Edits to a nanobody directed at a TIGR02450 family Trp-rich protein

The target is a TIGR02450 family Trp-rich protein from Pseudomonadota, and the sequence used may be one domain of it. The site spans several strands, their neighbouring loops and a short stretch of helix.

Target sequence: MTTTRRLNPEKLLLSKWTAAAPRDKEKHFLVVALGRPAPDCPVETVTLEAVYTRHQQTMPWQALRDDEQWRQGWK

Starting binder, a 121-residue nanobody: QWQLVESGGGLVQAGGSLRLSCTASGRTLSDYTVGWYRQTAGNEREWVAFILTNGMTIYADSVKGRFTISRDNAKNTVYLQMNSLKPEDTAVYYCARFEVSPRTGYVKTYWGQGTPVTVSS

Computed backbone of the complex, before any changes:
Amino acid sequence: MTTTRRLNPEKLLLSKWTAAAPRDKEKHFLVVALGRPAPDCPVETVTLEAVYTRHQQTMPWQALRDDEQWRQGWK
Amino acid sequence: QWQLVESGGGLVQAGGSLRLSCTASGRTLSDYTVGWYRQTAGNEREWVAFILTNGMTIYADSVKGRFTISRDNAKNTVYLQMNSLKPEDTAVYYCARFEVSPRTGYVKTYWGQGTPVTVSS
């Protein structure tokens, strides 16, 4: 069972990530934006950019806690 | 404009299965990350599963190995196959997509109406 990775969503900007099961030549990702519904709300989302394709996708920041699907850093 | 419609919820015995559907009219879901969330009374919505535009799937630990998210682009539908259901899976399930506002840069989440799931012991 995965141990919960502790992340501070406010500090995820520019963090580097590797997909454990890459698709479409999208293995390495950079967090390029943090998303919140309003200025005084907590971060809800991260936008990841695949390094080689430049394709961006927005997802809940909590998704990065799954260490079976994401590895921190470019591995 | 855009509308997400969930279906497939209901009452099921523990250990059973349900398949939820999320369909959009007028717009192609394959261009977006789509997720399933669930909510129990008195709690915040929690994410369950996501499918990215490149087909990557992401699951919460509590459902990994039991739930499968998939996409049928011909039907413009995202599915959540829920197997080995437990009473703690009881919730209203919501389909969601994200949009970044070009004017403000803020993220807006679009929700469906929800489909209730009850798992009895």

All structures and binding effects described here are predicted, and none is measured. Numbering is sequential along each chain and follows no antibody scheme.

At the start, the binder's CDR2 lies against target Gln57, Met59 and Pro60 and reaches the target loop containing Arg23 and Glu26. Framework Trp47 covers target Pro60, Gln62 and Ala63, while CDR3 meets target Gly35, Ala38, Pro39, Thr45 and Thr58. Each mutant is made from, and compared with, the incumbent, meaning the best design so far. Edited positions always belong to the binder.

1. Ser101Asn + Lys108Ile changes two CDR3 residues that have no lasting contact with the target. In the prediction, the pair appears to have essentially no effect on binding, and the starting design remains the incumbent. Neither new side chain engages the target, which probably explains the result. Elsewhere, binder Thr33 gains packing and a hydrogen bond to the backbone at target Thr58, while binder Met56 leaves target Ala19.

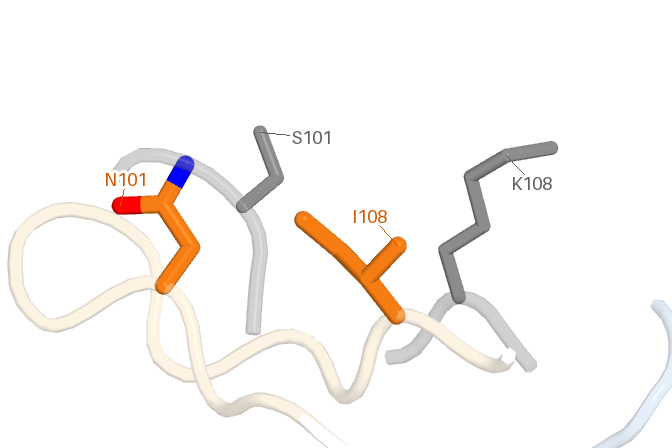
Ser101Asn + Lys108Ile, with the old binder laid onto the new pose, old side chains gray and new ones orange; target residues, otherwise blue, are too distant to be drawn. Only one of the repeated predictions is pictured each time, with dashes for its possible hydrogen bonds; some don't hold up in repeat predictions, and the text doesn't count them.

2. Phe50Asn + Ile58Trp replaces CDR2 residues that rest on target Pro60 and on target Met59 and Ala63, respectively. Applied to the incumbent, the pair is predicted to disfavor binding strongly and is dropped. No reliable pose emerges, so the new contacts are unknown. Removing an aromatic cover from the proline, crowding position 58, or both may spoil this nonpolar patch.

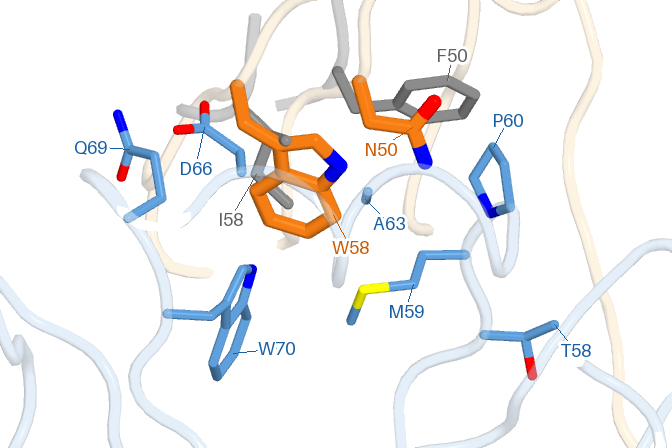
Phe50Asn + Ile58Trp, with target Met59, Pro60, Ala63 and Trp70.

3. The binder is altered by Asn54His + Gly55Glu + Tyr59Thr. Asn54 touches target Asp24 and hydrogen-bonds to target Glu26, the Gly55 backbone bonds to target Arg23, and Tyr59 grazes target Asp66 and Gln69. The modelled grip is loosened, and the incumbent stands. His54 bonds to target Asp24 and Glu26, but Glu55 and Thr59 find no stable partner. The pose shifts, and lost contacts, including that of binder Trp47 with target Gln62, may outweigh the gains.

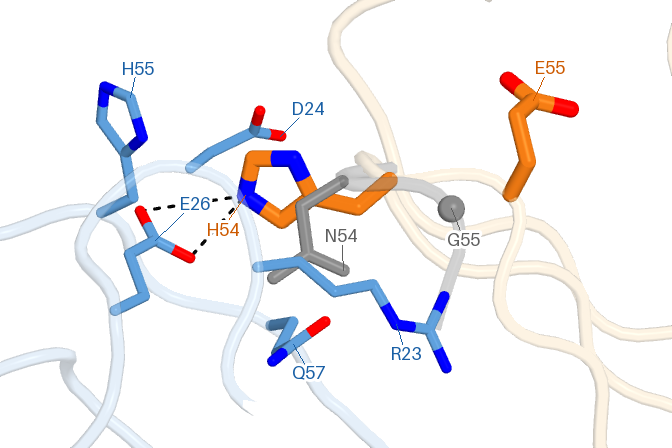
Asn54His + Gly55Glu, with target Arg23, Asp24 and Glu26.

4. Leu52His + Thr109Asn alters a leucine lying against target Gln57 and Met59, and a threonine with no persistent contact. This form of the binder is predicted to grip the target far less tightly and is discarded. It cannot be placed on the target with confidence. A polar ring may be a poor neighbour for the methionine, although the two edits are not separated.

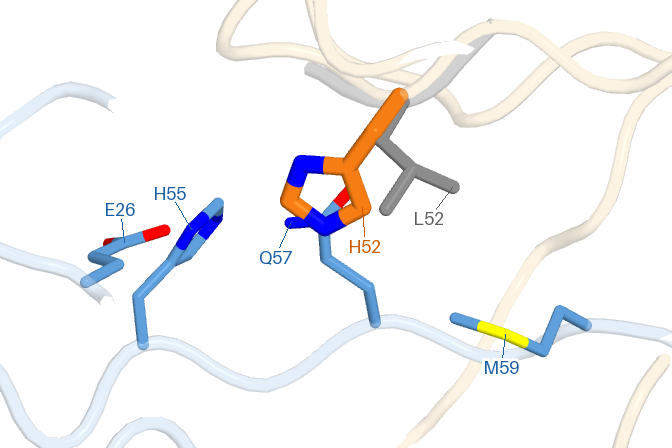
Leu52His laid onto the earlier design's pose, with target Glu26, His55, Gln57 and Met59.

5. In Thr53Gln + Phe98Leu + Gly105Asn, the outgoing Thr53 hydrogen-bonds to target His55 and Gln57, Phe98 lies on target Thr45 and Thr58, and Gly105 has no regular partner. Our model estimates that the edits boost binding, and this mutant becomes the incumbent. Gln53 keeps its backbone bond to target Gln57 without the side-chain bonds, Leu98 makes only light contact, and Asn105 brushes the target strand from Ala33 to Arg36. Binder Thr33 moves its hydrogen bond from target Gln57 to the backbone of target Thr58, and binder Asn54 gains a backbone bond to target Gln57. Better seating along the strands may be responsible, but no single edit can be credited.

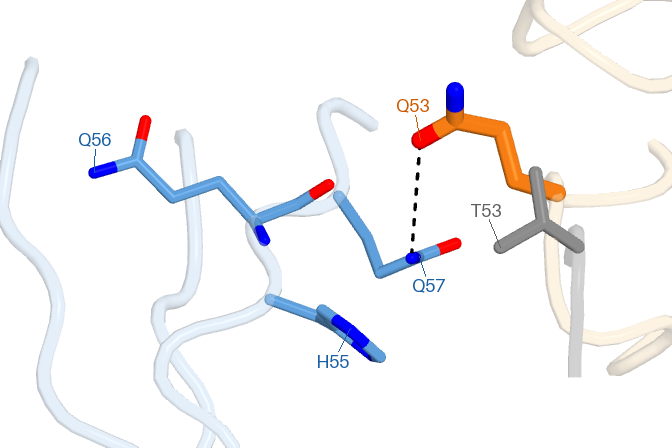
Thr53Gln, with target His55, Gln56 and Gln57.

6. Met56Trp + Leu98Tyr + Tyr106Glu replaces a methionine against target Gln69 and Trp70, a leucine skimming target Thr45, Thr58 and Pro60, and a tyrosine on target Ala38 and Pro39. The combination appears to impair predicted binding and is not kept. In a shifted pose, Trp56 meets target Arg23 and Trp70, Tyr98 meets both target threonines, and Glu106 disengages. Loss of the ring at 106 is a plausible cost, as are lost hydrogen bonds to target Glu26 and Gln69.

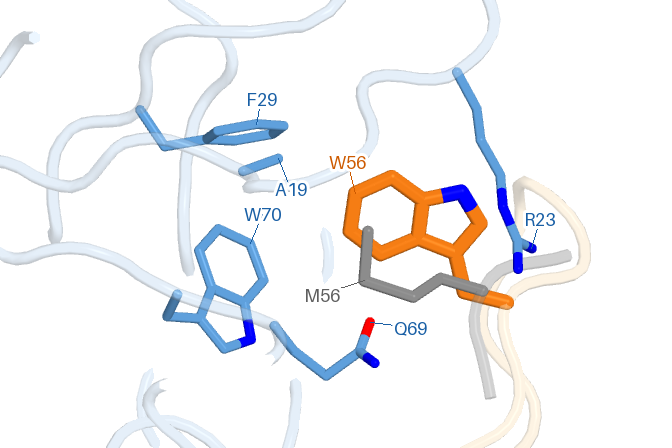
Met56Trp, with target Arg23, Gln69 and Trp70.

7. Ile58Val shortens a side chain that touches target Met59, Pro60 and Ala63. Applied to the incumbent, it favors computed binding and is carried forward. Val58 retains only the contact with target Ala63, while binder Lys64 gains packing against target Asp66. The smaller nonpolar residue may let the neighbouring framework settle against the target.

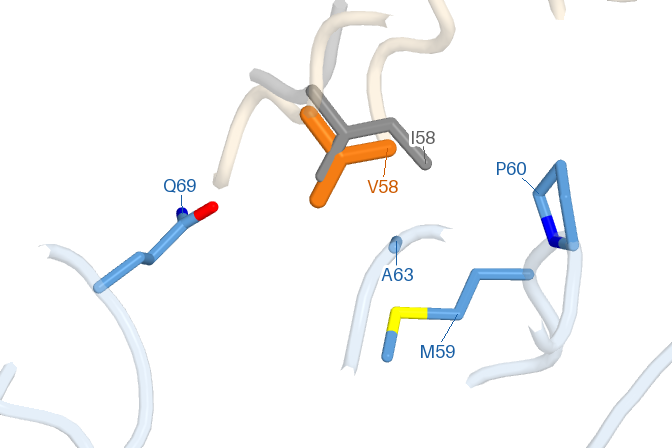
Ile58Val, with target Met59, Pro60, Ala63 and Gln69.

8. The binder is altered by Gly55Trp + Leu98Ile + Asn105Ala, all at points of light contact. Gly55 is near target Arg23, Leu98 near target Thr45, Thr58 and Met59, and Asn105 near target Ala33 to Arg36. The predicted grip is loosened, so the incumbent stays. Trp55 lies against target Arg23 and forms a backbone bond to it, Ile98 and Ala105 remain marginal, and binder Val107 loses target Thr45. These contacts do not clearly explain the decline.

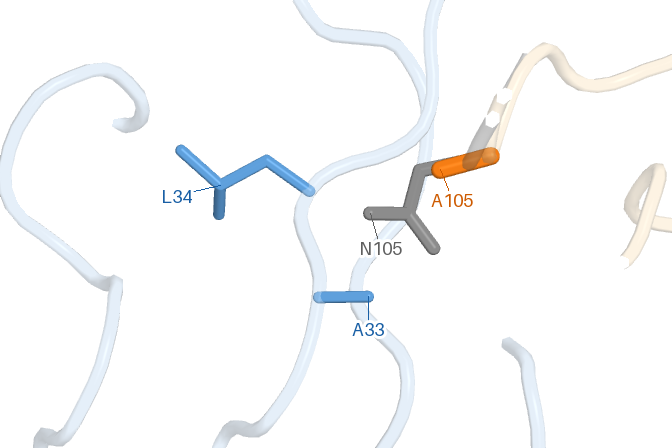
Asn105Ala, with target Ala33 and Leu34.

9. Gly55Gln + Val58Gln + Tyr106Ala changes the glycine near target Arg23, the valine on target Ala63, and the tyrosine across target Arg36, Ala38 and Pro39. This form is expected to grip the target much less tightly and is set aside. Gln55 and Ala106 make only glancing contact, whereas Gln58 touches target Met59 and Ala63 and hydrogen-bonds to target Trp70. That bond may not repay the burial of a polar amide, the loss of the tyrosine ring, or both.

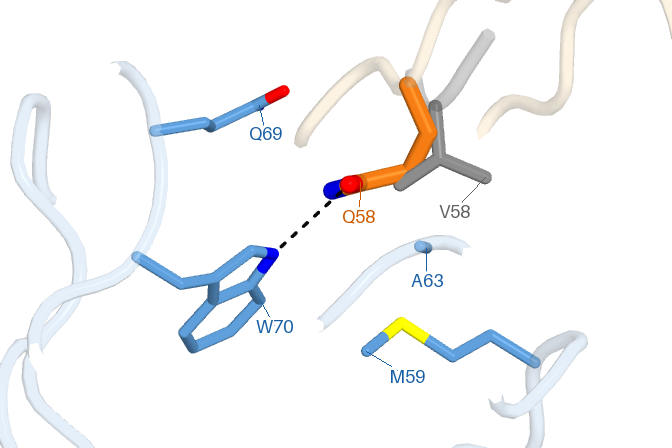
Val58Gln, with target Met59, Ala63, Gln69 and Trp70.

10. In Gln53Thr + Leu98Tyr + Thr109Asp, the outgoing Gln53 bonds through its backbone to target Gln57, Leu98 grazes target Thr45, Thr58 and Met59, and Thr109 just reaches target Glu44. Our model estimates that the edits greatly diminish binding, leaving the incumbent in place. Thr53 adds a side-chain bond to target Gln57, Tyr98 rests on target Thr58, and Asp109 has no stable contact. The pose shifts, parting binder Trp47 from target Ala63 and binder Val100 from target Thr58. Tyr98 also accompanies a shift in mutant 6 and may be the cause, though an acid near target Glu44 could contribute.

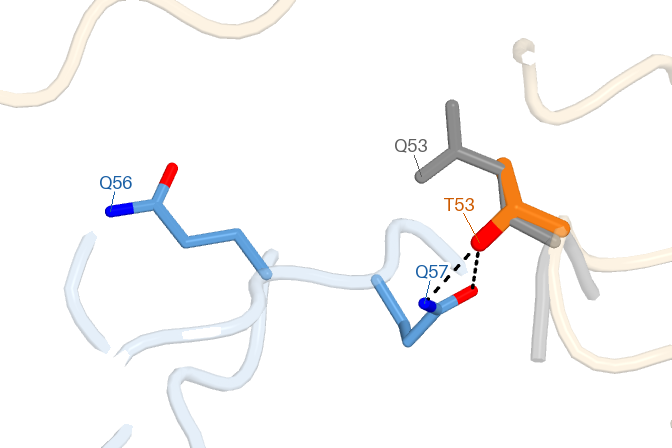
Gln53Thr, with target Gln56 and Gln57.

11. Leu52Met + Gln53Ile + Val107Pro spans two loops. Leu52 touches target Gln57 and Met59, and the Gln53 backbone bonds to target Gln57. Val107 contacts target Gly35, Arg36, Pro37 and Thr45, pairing backbone to backbone with that arginine. As modelled, the edits appear to impair binding, and they are dropped. Met52 keeps only target Met59, Ile53 preserves its backbone bond, and Pro107 keeps only target Gly35. Proline lacks an amide hydrogen and restricts the backbone, which may explain the lost pairing and part of the decline.

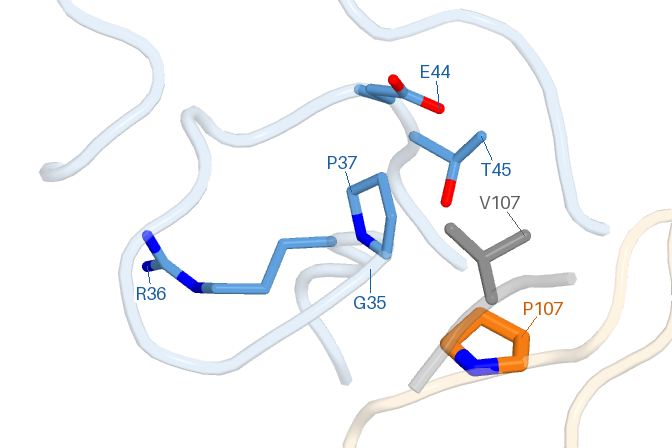
Val107Pro, with target Gly35, Arg36, Pro37 and Thr45.

12. Leu98Lys + Tyr106Asp + Val107Ser replaces the leucine near target Thr45, Thr58 and Met59, along with two residues that together cover target Gly35 to Pro39 and Thr45. Applied to the incumbent, the set strongly disfavors predicted binding and is not adopted. Lys98 forms a salt bridge with target Glu44, and Ser107 keeps the backbone pairing with target Arg36. However, Ser107 otherwise touches only target Gly35, and Asp106 hardly reaches the target. The polar bonds apparently cannot replace the lost nonpolar cover.

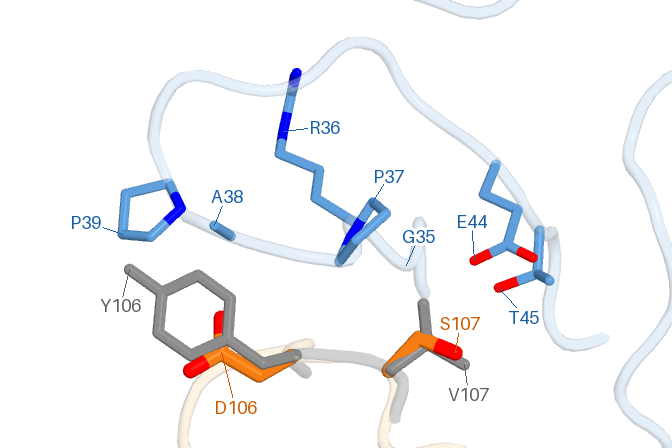
Tyr106Asp + Val107Ser, with target Gly35 to Pro39, Glu44 and Thr45.

13. The binder is altered by Ser101Asn + Thr104Ile, at CDR3 positions without sustained target contact. Its computed grip is thereby tightened, and the mutant becomes the incumbent. Neither new residue engages the target. Binder Asn105, however, now rests on target Leu34 and bonds to its backbone, and binder Tyr106 trades target Ala38 and Pro39 for target Pro37. An indirect effect on loop shape is likely. Ser101Asn also occurs in the neutral mutant 1, which points toward Thr104Ile without isolating it.

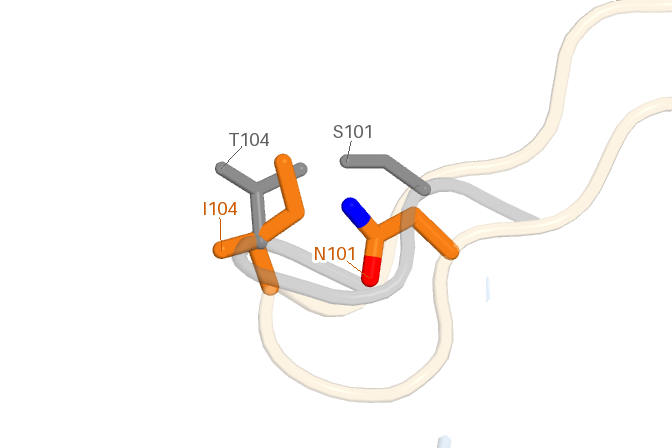
Ser101Asn + Thr104Ile, with no target residue near enough to be drawn.

14. Thr33Asn + Val100Ser changes two residues that lie against target Thr58, with Thr33 also bonding to its backbone. This form is predicted to grip the target less tightly, and the incumbent is retained. Asn33 keeps the bond but not the packing, while Ser100 both touches and bonds to target Thr58. Binder Asn54 loses its backbone bond to target Gln57, suggesting a poorer fit along this strand.

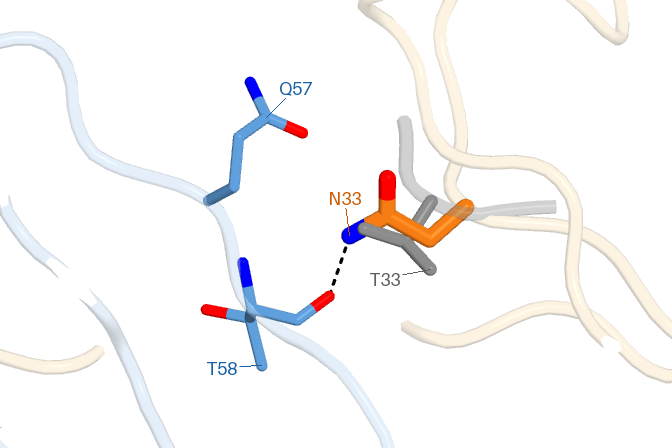
Thr33Asn, with target Gln57 and Thr58.

15. Leu98Gly removes a side chain that only brushes target Thr45 and Thr58. Our model estimates that the edit sharply diminishes binding, so Leu98 stays. Gly98 makes no lasting contact. Farther away, binder Asn54 loses its backbone bond to target Arg23, and binder Lys64 loses its packing against target Asp66 and its salt bridge with target Glu68. The leucine may support the shape of the binding surface in a way that flexible glycine cannot.

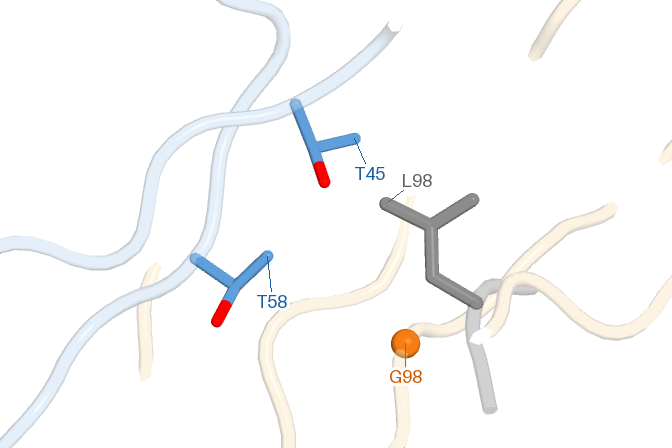
Leu98Gly, with target Thr45 and Thr58.

16. Thr33Tyr replaces the CDR1 threonine that touches target Thr58 and bonds to its backbone. The edit appears to impair modelled binding and is not kept. Tyr33 lies against target Gln57 and Thr58 but forms no hydrogen bond to that backbone. Together with mutant 14, this suggests that threonine suits the position because it supplies both the bond and the packing.

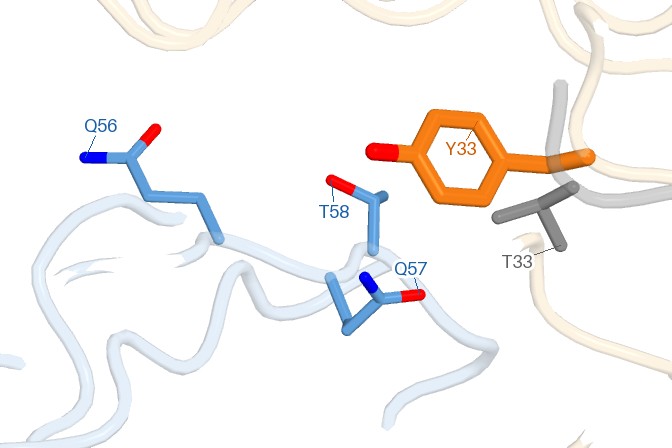
Thr33Tyr, with target Gln56, Gln57 and Thr58.

17. Leu52Ile moves the branch point of the side chain resting on target Gln57 and Met59. Applied to the incumbent, it is predicted to disfavor binding strongly and is discarded. Ile52 touches the same residues, but binder Gln53 and Asn54 lose their backbone bonds to target Gln57, with Asn54 bonding through its side chain instead. Binder Trp47 also leaves target Ala63. Branching next to the backbone probably disturbs the alignment of CDR2.

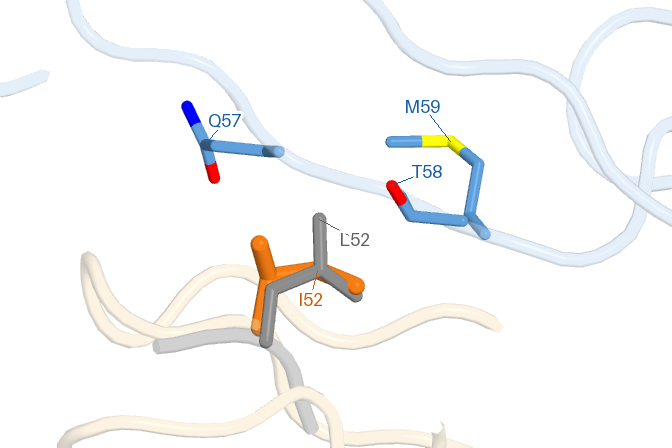
Leu52Ile, with target Gln57, Thr58 and Met59.

The best design overall is mutant 13, which carries Thr53Gln + Ile58Val + Phe98Leu + Ser101Asn + Thr104Ile + Gly105Asn. It is predicted to bind far better than the starting design, and its interface is modelled with confidence.

Final sequence: QWQLVESGGGLVQAGGSLRLSCTASGRTLSDYTVGWYRQTAGNEREWVAFILQNGMTVYADSVKGRFTISRDNAKNTVYLQMNSLKPEDTAVYYCARLEVNPRINYVKTYWGQGTPVTVSS

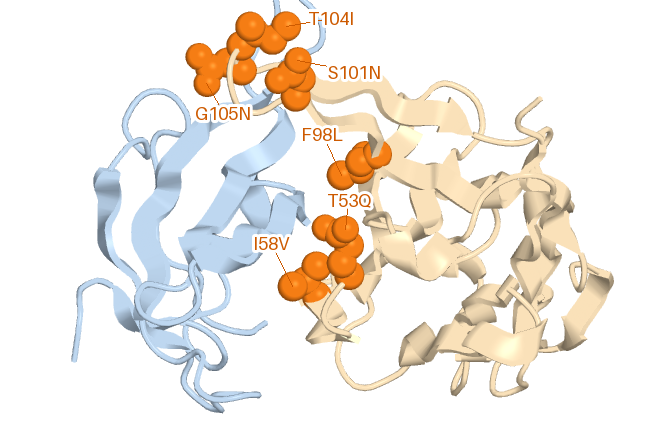
The whole final complex, with the target pale blue, the binder pale orange and the side chains that differ from the start as orange spheres.

The predictions favor a binder that lies closely along two target strands. At target Gln57 to Met59, they favor the small, hydrogen-bonding Thr33, leucine specifically at binder position 52, and intact backbone bonds from binder positions 53 and 54. Beside this strand, the binder's aromatic Trp47 and Phe50 cover target Pro60, and position 58 does best with a small nonpolar valine against target Ala63. At the rim, binder Met56 meets target Trp70, and the positive binder Lys64 pairs with target Asp66 and Glu68.

Along target Leu34 to Pro37, the favored CDR3 offers a hydrogen-bonding Asn105, an aromatic Tyr106 and a nonpolar Val107 whose backbone can pair with target Arg36, although this evidence comes from combined edits. Binder Leu98 is worth keeping despite its slight contact. The predictions argue most directly against isoleucine at binder position 52, glycine at 98 and tyrosine at 33. Less directly, they argue against replacing binder Gly55 or Tyr106, placing a bulky or polar residue at 58, or placing proline at 107. An added hydrogen bond or salt bridge is not expected to help when it comes at the cost of nonpolar packing or backbone alignment.